# Fitting a nanobody to a Colletotrichum heterokaryon incompatibility protein

This site on a heterokaryon incompatibility protein from Colletotrichum poses a mixed chemical problem. A proline-rich loop offers nonpolar rings and exposed backbone, while the surface nearby carries arginine, glutamine, histidine and glutamate. A binder has to cover these residues without stripping the polar groups of water and leaving them unpaired.

Target sequence: MEASYEYTSLPHSRATRLIRLYSDANKDAPLGCELREVSVDEPLPPYVALSYTWNGEEPSVKLKISASAGDDPAVTRILLITPNYAAALNVLRNSELVRQHELWVDAICINQACKDEKGAQVVMMATIYKEAEDVLIWLGSEWAPKT

Starting nanobody (VHH): QVQLQESGGGLVQAGGSLRLSCAASGSTSSIRAMGWYRQAPGKEREFVAGIYDNGYINYADSVKGRFTISRDNAKNTVYLQMNSLKPEDTAVYYCAVILLGSKYVFTDNEEAYNYWGQGTQVTVSS

Backbone model:
């Protein structure tokens, strides 16, 4: 059984979310991740921020969000992402980087349906990128370091 | 070349508290994170709590709200305060360290850890 993923409210304007992207040797396997809340005013786990160019696509590809403790395990929670983003994550999910870092990804880590949250997160983006161990840029078929 | 010494284990009634300590010695300048794992008889070793050198902390869901990990900033010593103990918390508790340069870095990934202590027994009676 599948249901839309429902974001919980962030506890304050200096909080955001990080994901741990699941690897899978089968490149046709569905994408999946864990999603967790963090505060930039507190110590952060090792993470990398991902950057991409918006190209006007509509979200259409399923991303499975791992159930939290207490969730009904028979229900799979789904977030829709754009095909370009799905391609980018599909390349990344089997990299050394995924074994060593959580990820910040604005399309997933920000509740895009909540205008107030989006506004607060935009203000924080400079800090989020500054605190990341690296920033990777999606070039359409590969990732590259910011520099 | 890191040695780990756990202490503070023992017998306690359900609902009680214990505080575990783990002192790291040797080549400690490269420690990135320290963690606690536990193994009950007949079970696989499982993650309990971890703390990074920058102070980031994570816990297993089964212990959130009951256990608190902390670190002495001046020493390479980590503590695990265990409150509201239950019989299912009975296990040997192991301290472990992740060094800078490890292939894996997540404290809840057993393969990330380079050195392990000998363990300390915690027994929670009903």
């Amino acid at each position: 059984m599948e249901a839309s993923y429902e974001y919980t409210s962030l506890p304050h304007s200096r909080a955001t979310r990080l994901i741990r992207l699941y690897s899978d040797a089968n490149k046709d396997a569905p994408l999946g991740c864990e999603l967790r809340e963090v505060s930039v005013d507190e110590p952060l786990p090792p993470y990398v921020a991902l950057s991409y160019t918006w190209n006007g696509e509509e979200p259409s590809v399923k991303l499975k969000i791992s159930a939290s403790a207490g969730d009904d395990p028979a229900v799979t929670r789904i977030l829709l992402i754009t095909p370009n983003y799905a391609a980018a994550l599909n390349v990344l999910r089997n990299s050394e980087l995924v074994r060593q870092h959580e990820l910040w990804v604005d399309a997933i880590c920000i509740n895009q349906a909540c205008k107030d949250e989006k506004g607060a997160q935009v203000v924080m983006m400079a800090t989020i990128y500054k605190e990341a161990e690296d920033v990777l840029i999606w070039l359409g078929s590969e990732w590259a370091p910011k520099t | 070349q890191v040695q780990l010494q756990e202490s503070g284990g023992g017998l306690v009634q359900a609902g009680g508290s214990l505080r575990l300590s783990c002192a790291a010695s040797g080549s400690t300048s490269s420690i990135r994170a320290m963690g606690w794992y536990r193994q009950a008889p007949g079970k696989e070793r499982e993650f309990v709590a971890g703390i990074y050198d920058n102070g980031y902390i994570n816990y297993a869901d089964s212990v959130k709200g009951r256990f608190t990990i902390s670190r002495d900033n001046a020493k390479n010593t980590v503590y695990l305060q265990m409150n509201s103990l239950k019989p299912e918390d009975t296990a040997v508790y192991y301290c472990a360290v992740i060094l800078l340069g490890s292939k894996y870095v997540f404290t809840d990934n057993e393969e990330a850890y380079n050195y392990w202590g000998q363990g300390t027994q915690v027994t929670v009676s009903s």

All structures and binding outcomes here are computed rather than measured. Numbering runs sequentially along each chain and follows no antibody scheme.

In the starting model, the binder's CDR2 meets the target loop from P43 to P46. CDR3 lies against target R20 and the stretch from R99 to E102, and binder R32 in CDR1 pairs with target E133. Each trial makes substitutions in the working design, meaning the best binder so far, and is judged against it.

## Trial 1: G55D

Binder G55, in CDR2, only grazes target P43. After G55D, the binder is predicted to bind far more loosely. The variant has no reliable pose, so there are no new contacts to read. Aspartate may crowd the target loop, or CDR2 may need a backbone conformation that glycine adopts most easily.

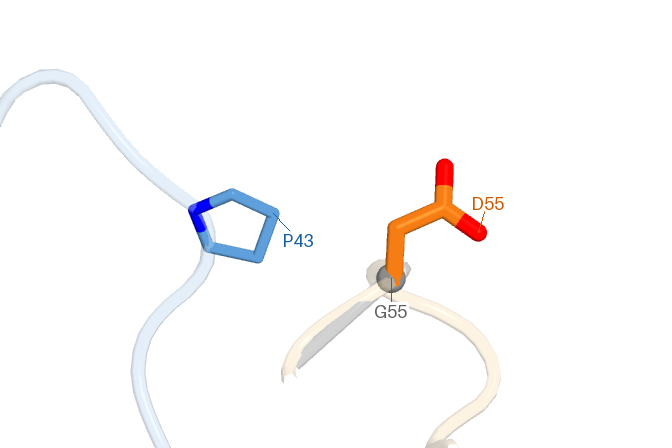
G55D laid onto the earlier pose near target P43, with the old side chain gray, the new one orange and target residues blue. Throughout, dashed lines are the polar contacts of just the one model drawn; some don't hold up in repeat predictions, and the text doesn't count them.

## Trial 2: S102E

Binder S102, in CDR3, brushes target Q100. The predicted effect of S102E is a large drop in target engagement. The binder can no longer be placed with confidence. My guess is that a long, charged side chain is hard to accommodate where a small serine sits.

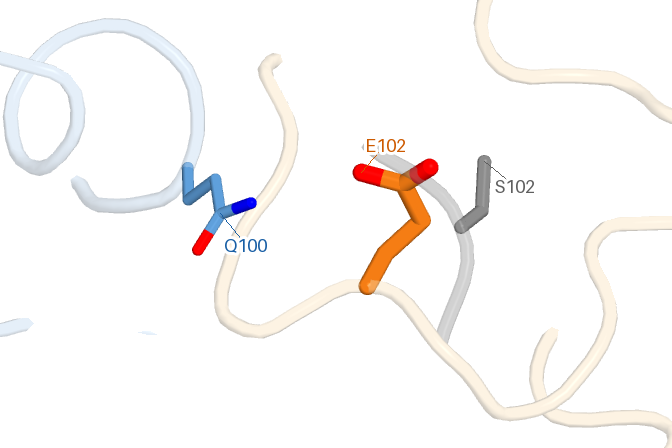
S102E laid onto the earlier pose, beside target Q100.

## Trial 3: G55L

This substitution puts a nonpolar side chain on the binder glycine that skims target P43. If G55L is tested, it is expected to come out far behind the working design. No convincing pose emerges. Since leucine and aspartate fare alike, space or backbone geometry is a likelier explanation than charge.

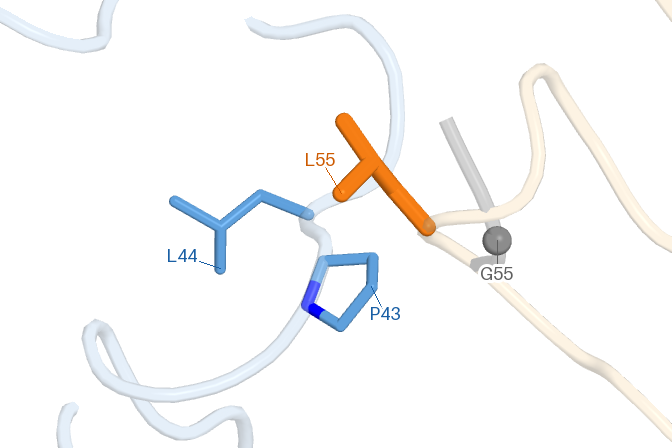
G55L overlaid on the earlier pose, with target P43 and L44.

## Trial 4: R32K and Y104W

Binder R32 forms a salt bridge with target E133, and binder Y104, in CDR3, rests against target R99. The way I see it, R32K with Y104W is a predicted gain for binding, and both enter the working design.

W104 still lies against R99, while K32 has no persistent target contact. The broader indole may cover the arginine better, enough to outweigh the lost salt bridge. The substitutions arrive together, though, so neither can be given the credit.

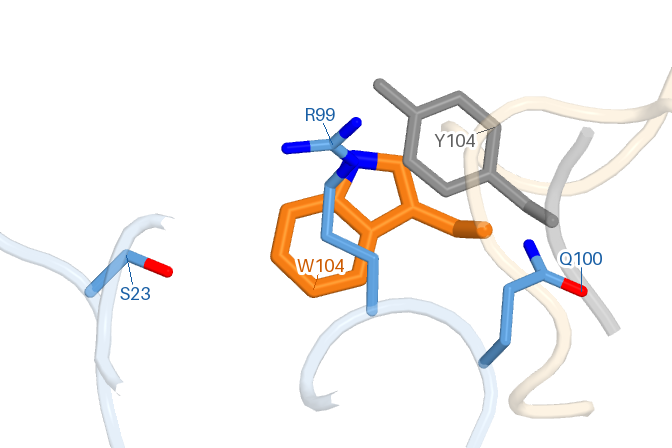
Y104W with target S23, R99 and Q100.

## Trial 5: N54L and S102L

In the working design, binder N54 hydrogen-bonds to the backbone of target L44, and binder S102 now has a backbone hydrogen bond to target Q100. Predicted engagement of the target by the N54L and S102L variant falls sharply, leaving no trustworthy pose. Leucine cannot replace asparagine's side-chain hydrogen bond and may be too bulky at position 102. Either could be responsible.

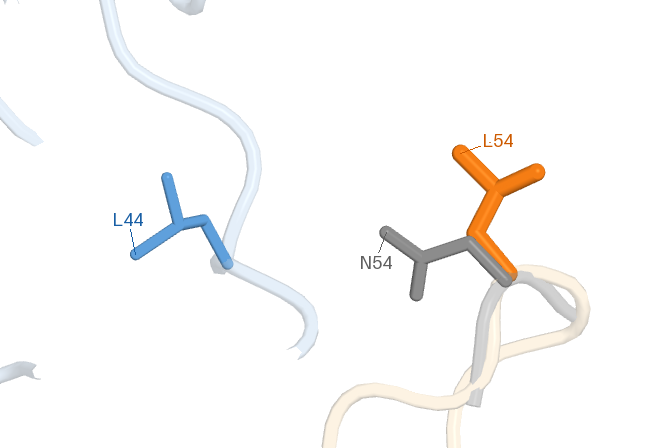
N54L laid onto the earlier pose, next to target L44.

## Trial 6: F106E

Binder F106, in CDR3, sits against target R20, R99 and H101. With F106E, this binder is expected to grip the target far worse, and its placement becomes uncertain. An acid looks attractive beside arginines, but their flat guanidinium groups and aliphatic stems also make good surfaces for an aromatic ring. That packing probably matters more here than a complementary charge.

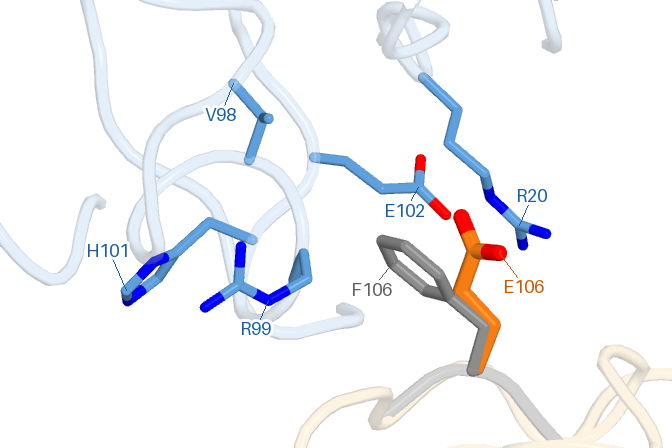
F106E overlaid on the earlier pose, among target R20, V98, R99, H101 and E102.

## Trial 7: K103L

Binder K103, in CDR3, lies along target R99 and makes a backbone hydrogen bond to target Q100. After K103L, the binder is predicted to bind more loosely. L103 keeps both interactions, so the contacts do not explain the loss. Removing a positive charge near an arginine sounds helpful, but this replacement brings no predicted benefit.

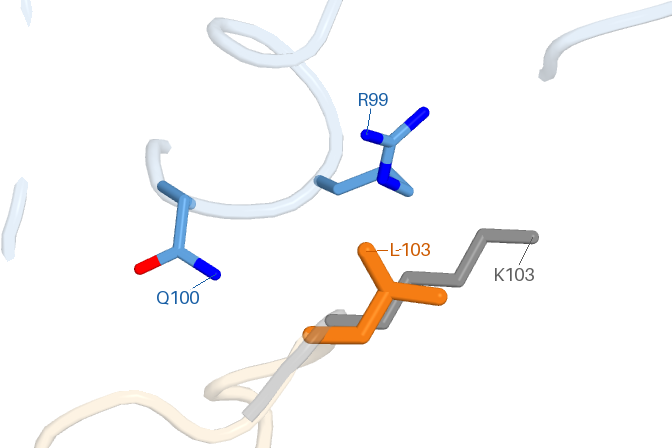
K103L with target R99 and Q100.

## Trial 8: Y56M

Binder Y56, in CDR2, covers target P43, L44 and P45 and hydrogen-bonds to target R36. The computed effect of Y56M is greatly reduced engagement. No dependable pose remains. Methionine is hydrophobic, but it lacks both the hydroxyl and the rigid aromatic face that presumably suits the proline rings.

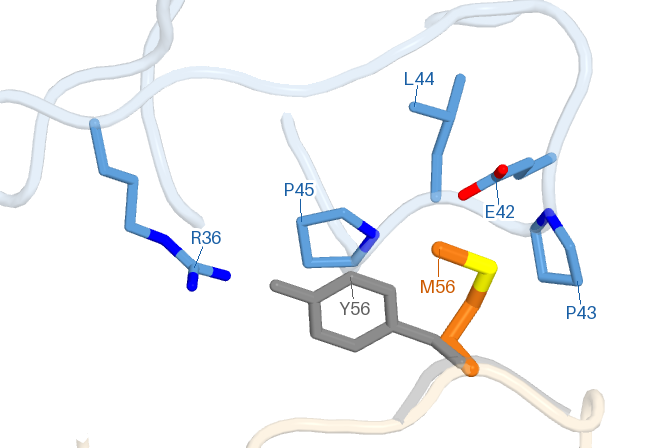
Y56M laid onto the earlier pose, with target R36, E42, P43, L44 and P45.

## Trial 9: Y52E

Binder Y52, also in CDR2, leans on target P46. If Y52E is tested, it is expected to finish well behind the working design. The model cannot settle on a bound arrangement. Proline rings pair well with aromatic faces, and glutamate probably gives up that contact while placing a charge against nonpolar surface.

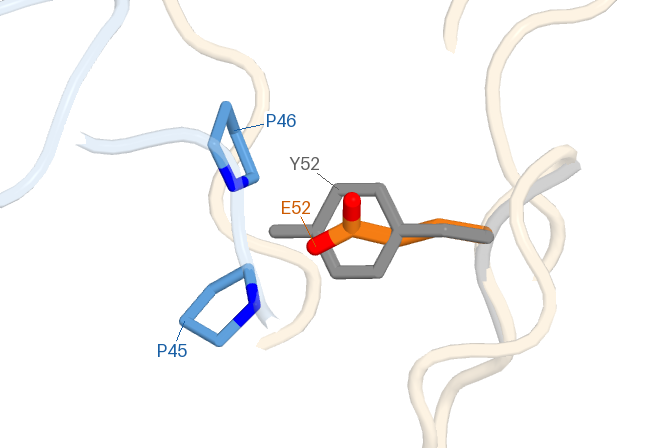
Y52E overlaid on the earlier pose, beside target P45 and P46.

## Trial 10: G55R and Y56T

Binder G55 lies at the edge of target P43, and its neighbor Y56 spans target P43 to P45 while bonding to R36. I read G55R with Y56T as a large predicted loss for binding. There is no credible pose, and the effects cannot be separated. Both fit earlier suspicions: arginine adds bulk where glycine sits, and threonine removes the ring next door.

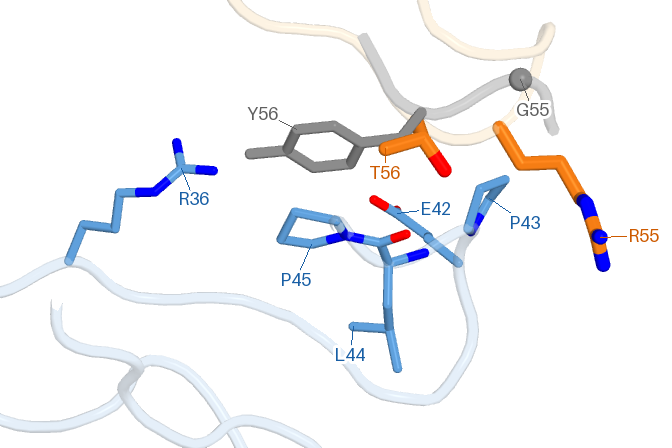
G55R and Y56T laid onto the earlier pose, with target R36, E42, P43, L44 and P45.

## Trial 11: Y56S and S102E

This pair replaces binder Y56, which contacts target R36 and the proline-rich loop, and binder S102, with its backbone hydrogen bond to target Q100. Modelled engagement by the Y56S and S102E variant drops steeply, with no reliable placement. S102E was already damaging alone in the starting design, so this says little about Y56S itself, although losing the ring plausibly adds to the cost.

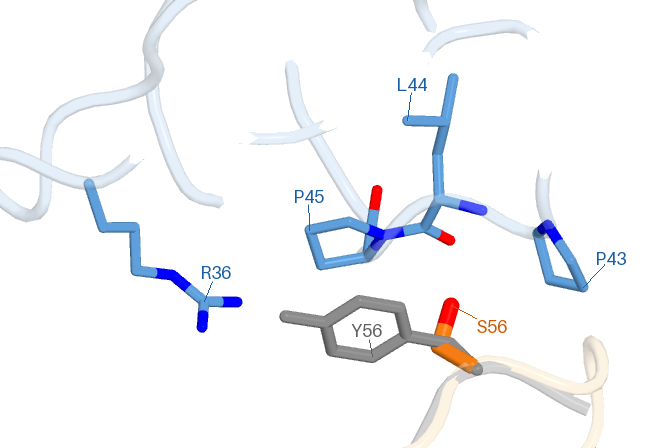
Y56S overlaid on the earlier pose, with target R36, P43, L44 and P45.

## Trial 12: N54Y

Binder N54 supplies the hydrogen bond from CDR2 to the backbone of target L44. With N54Y, the predicted grip on the target is much worse, and the pose is unresolved. An aromatic ring is apparently not welcome everywhere along this loop. Tyrosine, like the leucine tried earlier, removes a compact amide that seems well placed to meet the target backbone.

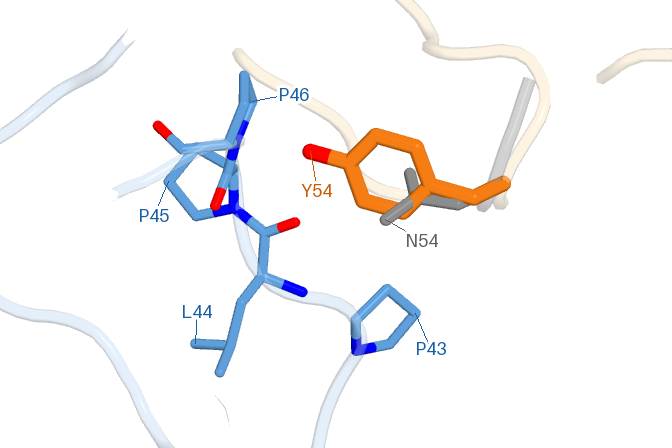
N54Y laid onto the earlier pose, along target P43, L44, P45 and P46.

## Trial 13: F106G

This substitution removes the binder ring that lies against target R20, R99 and H101. After F106G, the binder is expected to bind much more weakly. It has no well-defined pose. Glycine may also loosen CDR3, but what it shares with glutamate is the missing ring, which points to lost packing in both cases.

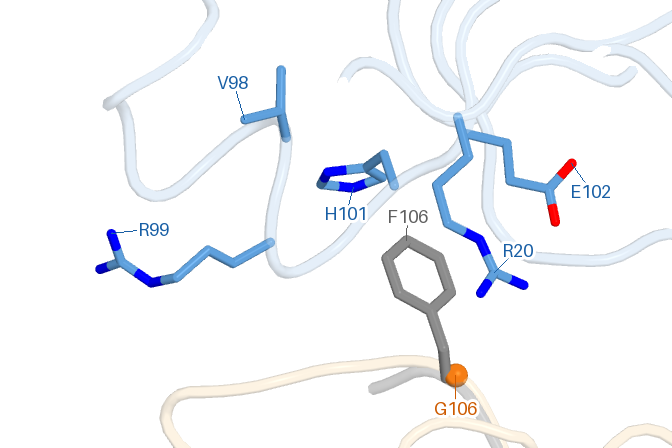
F106G overlaid on the earlier pose, with target R20, V98, R99, H101 and E102.

## Trial 14: N58L

Binder N58, in CDR2, makes only glancing contact with R36 on a target strand. The predicted effect of N58L is improved engagement, and it joins the working design.

L58 now packs against R36, while the hydrogen bond from binder Y56 to that arginine disappears. Leucine probably offers the nonpolar part of the arginine a better surface. The trade also suggests that Y56 matters more for its ring than for that bond.

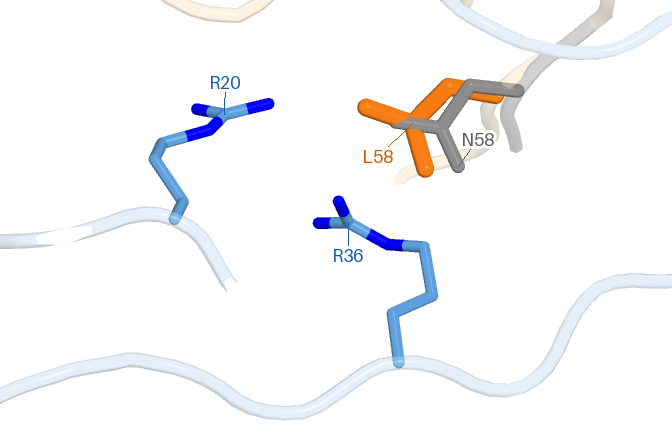
N58L with target R20 and R36.

## Trial 15: V105W

Binder V105, in CDR3, touches target P46 and Q100, and its backbone hydrogen-bonds to the backbone of target R99. If V105W is tested, it is expected to come out far ahead of the working design, so it is carried forward.

W105 keeps those contacts and also reaches target H101. Elsewhere, binder K32 gains a salt bridge to target E133 and binder F106 gains contact with target Q100, while binder K103 loses its backbone hydrogen bond to Q100. The indole probably fills the space between P46 and H101 more completely than valine, and may reseat the neighboring loops.

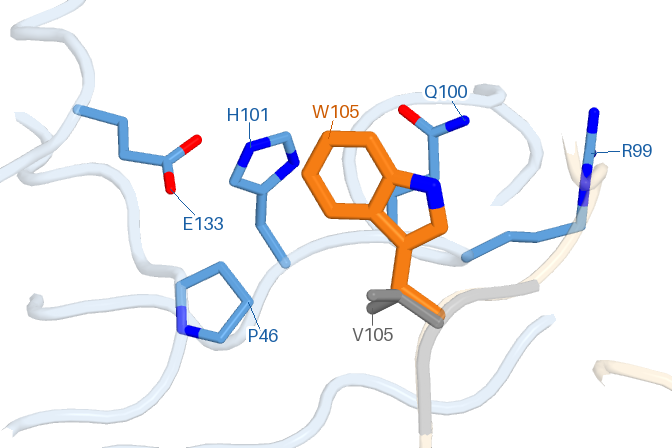
V105W with target P46, R99, Q100, H101 and E133.

## Trial 16: K103Y and D108R

Binder K103 lies against target R99, with their positive charges close together, and binder D108, also in CDR3, forms a salt bridge with target R20. To my eye, K103Y with D108R is a large loss in predicted binding. No pose can be trusted. Reversing the charge at position 108 likely turns attraction into repulsion, but K103Y may contribute too, since leucine at that position was also unfavorable.

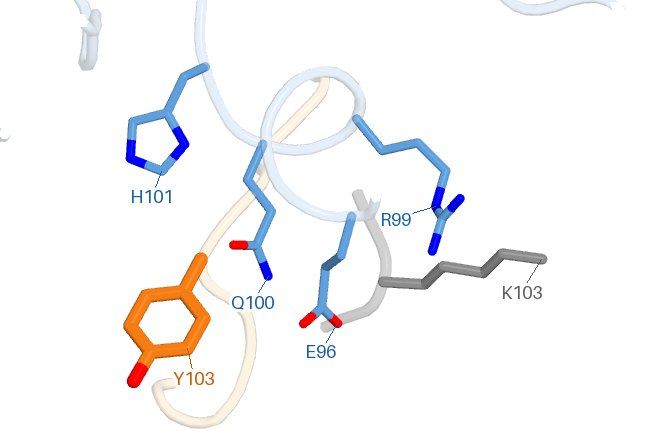
K103Y laid onto the earlier pose, with target E96, R99, Q100 and H101.

## What this target wants from a binder

The best design carries R32K, N58L, Y104W and V105W. It is predicted to bind far better than the starting nanobody, and its interface is modelled with confidence.

Final sequence: QVQLQESGGGLVQAGGSLRLSCAASGSTSSIKAMGWYRQAPGKEREFVAGIYDNGYILYADSVKGRFTISRDNAKNTVYLQMNSLKPEDTAVYYCAVILLGSKWWFTDNEEAYNYWGQGTQVTVSS

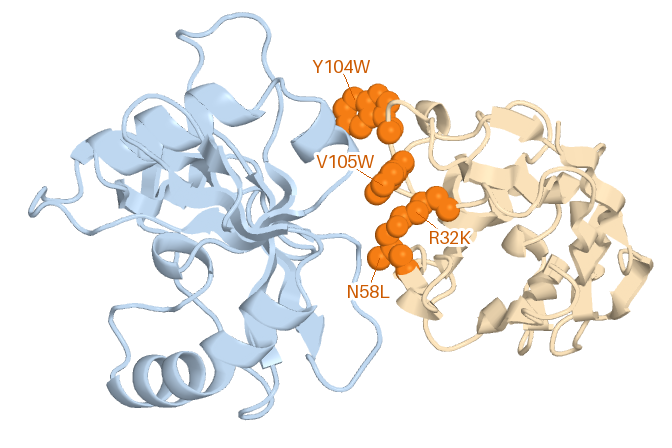
The whole final complex, with the target pale blue, the binder pale orange and the side chains that differ from the start as orange spheres.

The predictions favor broad aromatic side chains in the binder's CDR3. The clearest case is tryptophan at position 105, spanning target P46, Q100 and H101. Binder F106 should keep its ring against target R20 and R99 to H101. Binder W104 covers target R99, though its benefit is seen only together with R32K.

Along the target's proline-rich loop, the predictions favor tyrosines at binder positions 52 and 56, asparagine at 54 for the hydrogen bond to the target backbone, and glycine at 55. Leucine at binder position 58 brings a predicted gain when introduced, although its contact with target R36 is not among those seen in the final model.

The final model also pairs binder K32 with target E133 and binder D108 with target R20. Keeping those charges is sensible, though no trial isolates either. The predictions also favor a small serine at binder position 102, and lysine over leucine at 103 despite the nearby arginine.

The changes to avoid are adding bulk at binder positions 54, 55 or 102, removing the interface rings, and trading a ring for an acid simply because arginines are close. In these models, the target's arginines serve as packing surfaces as well as charges.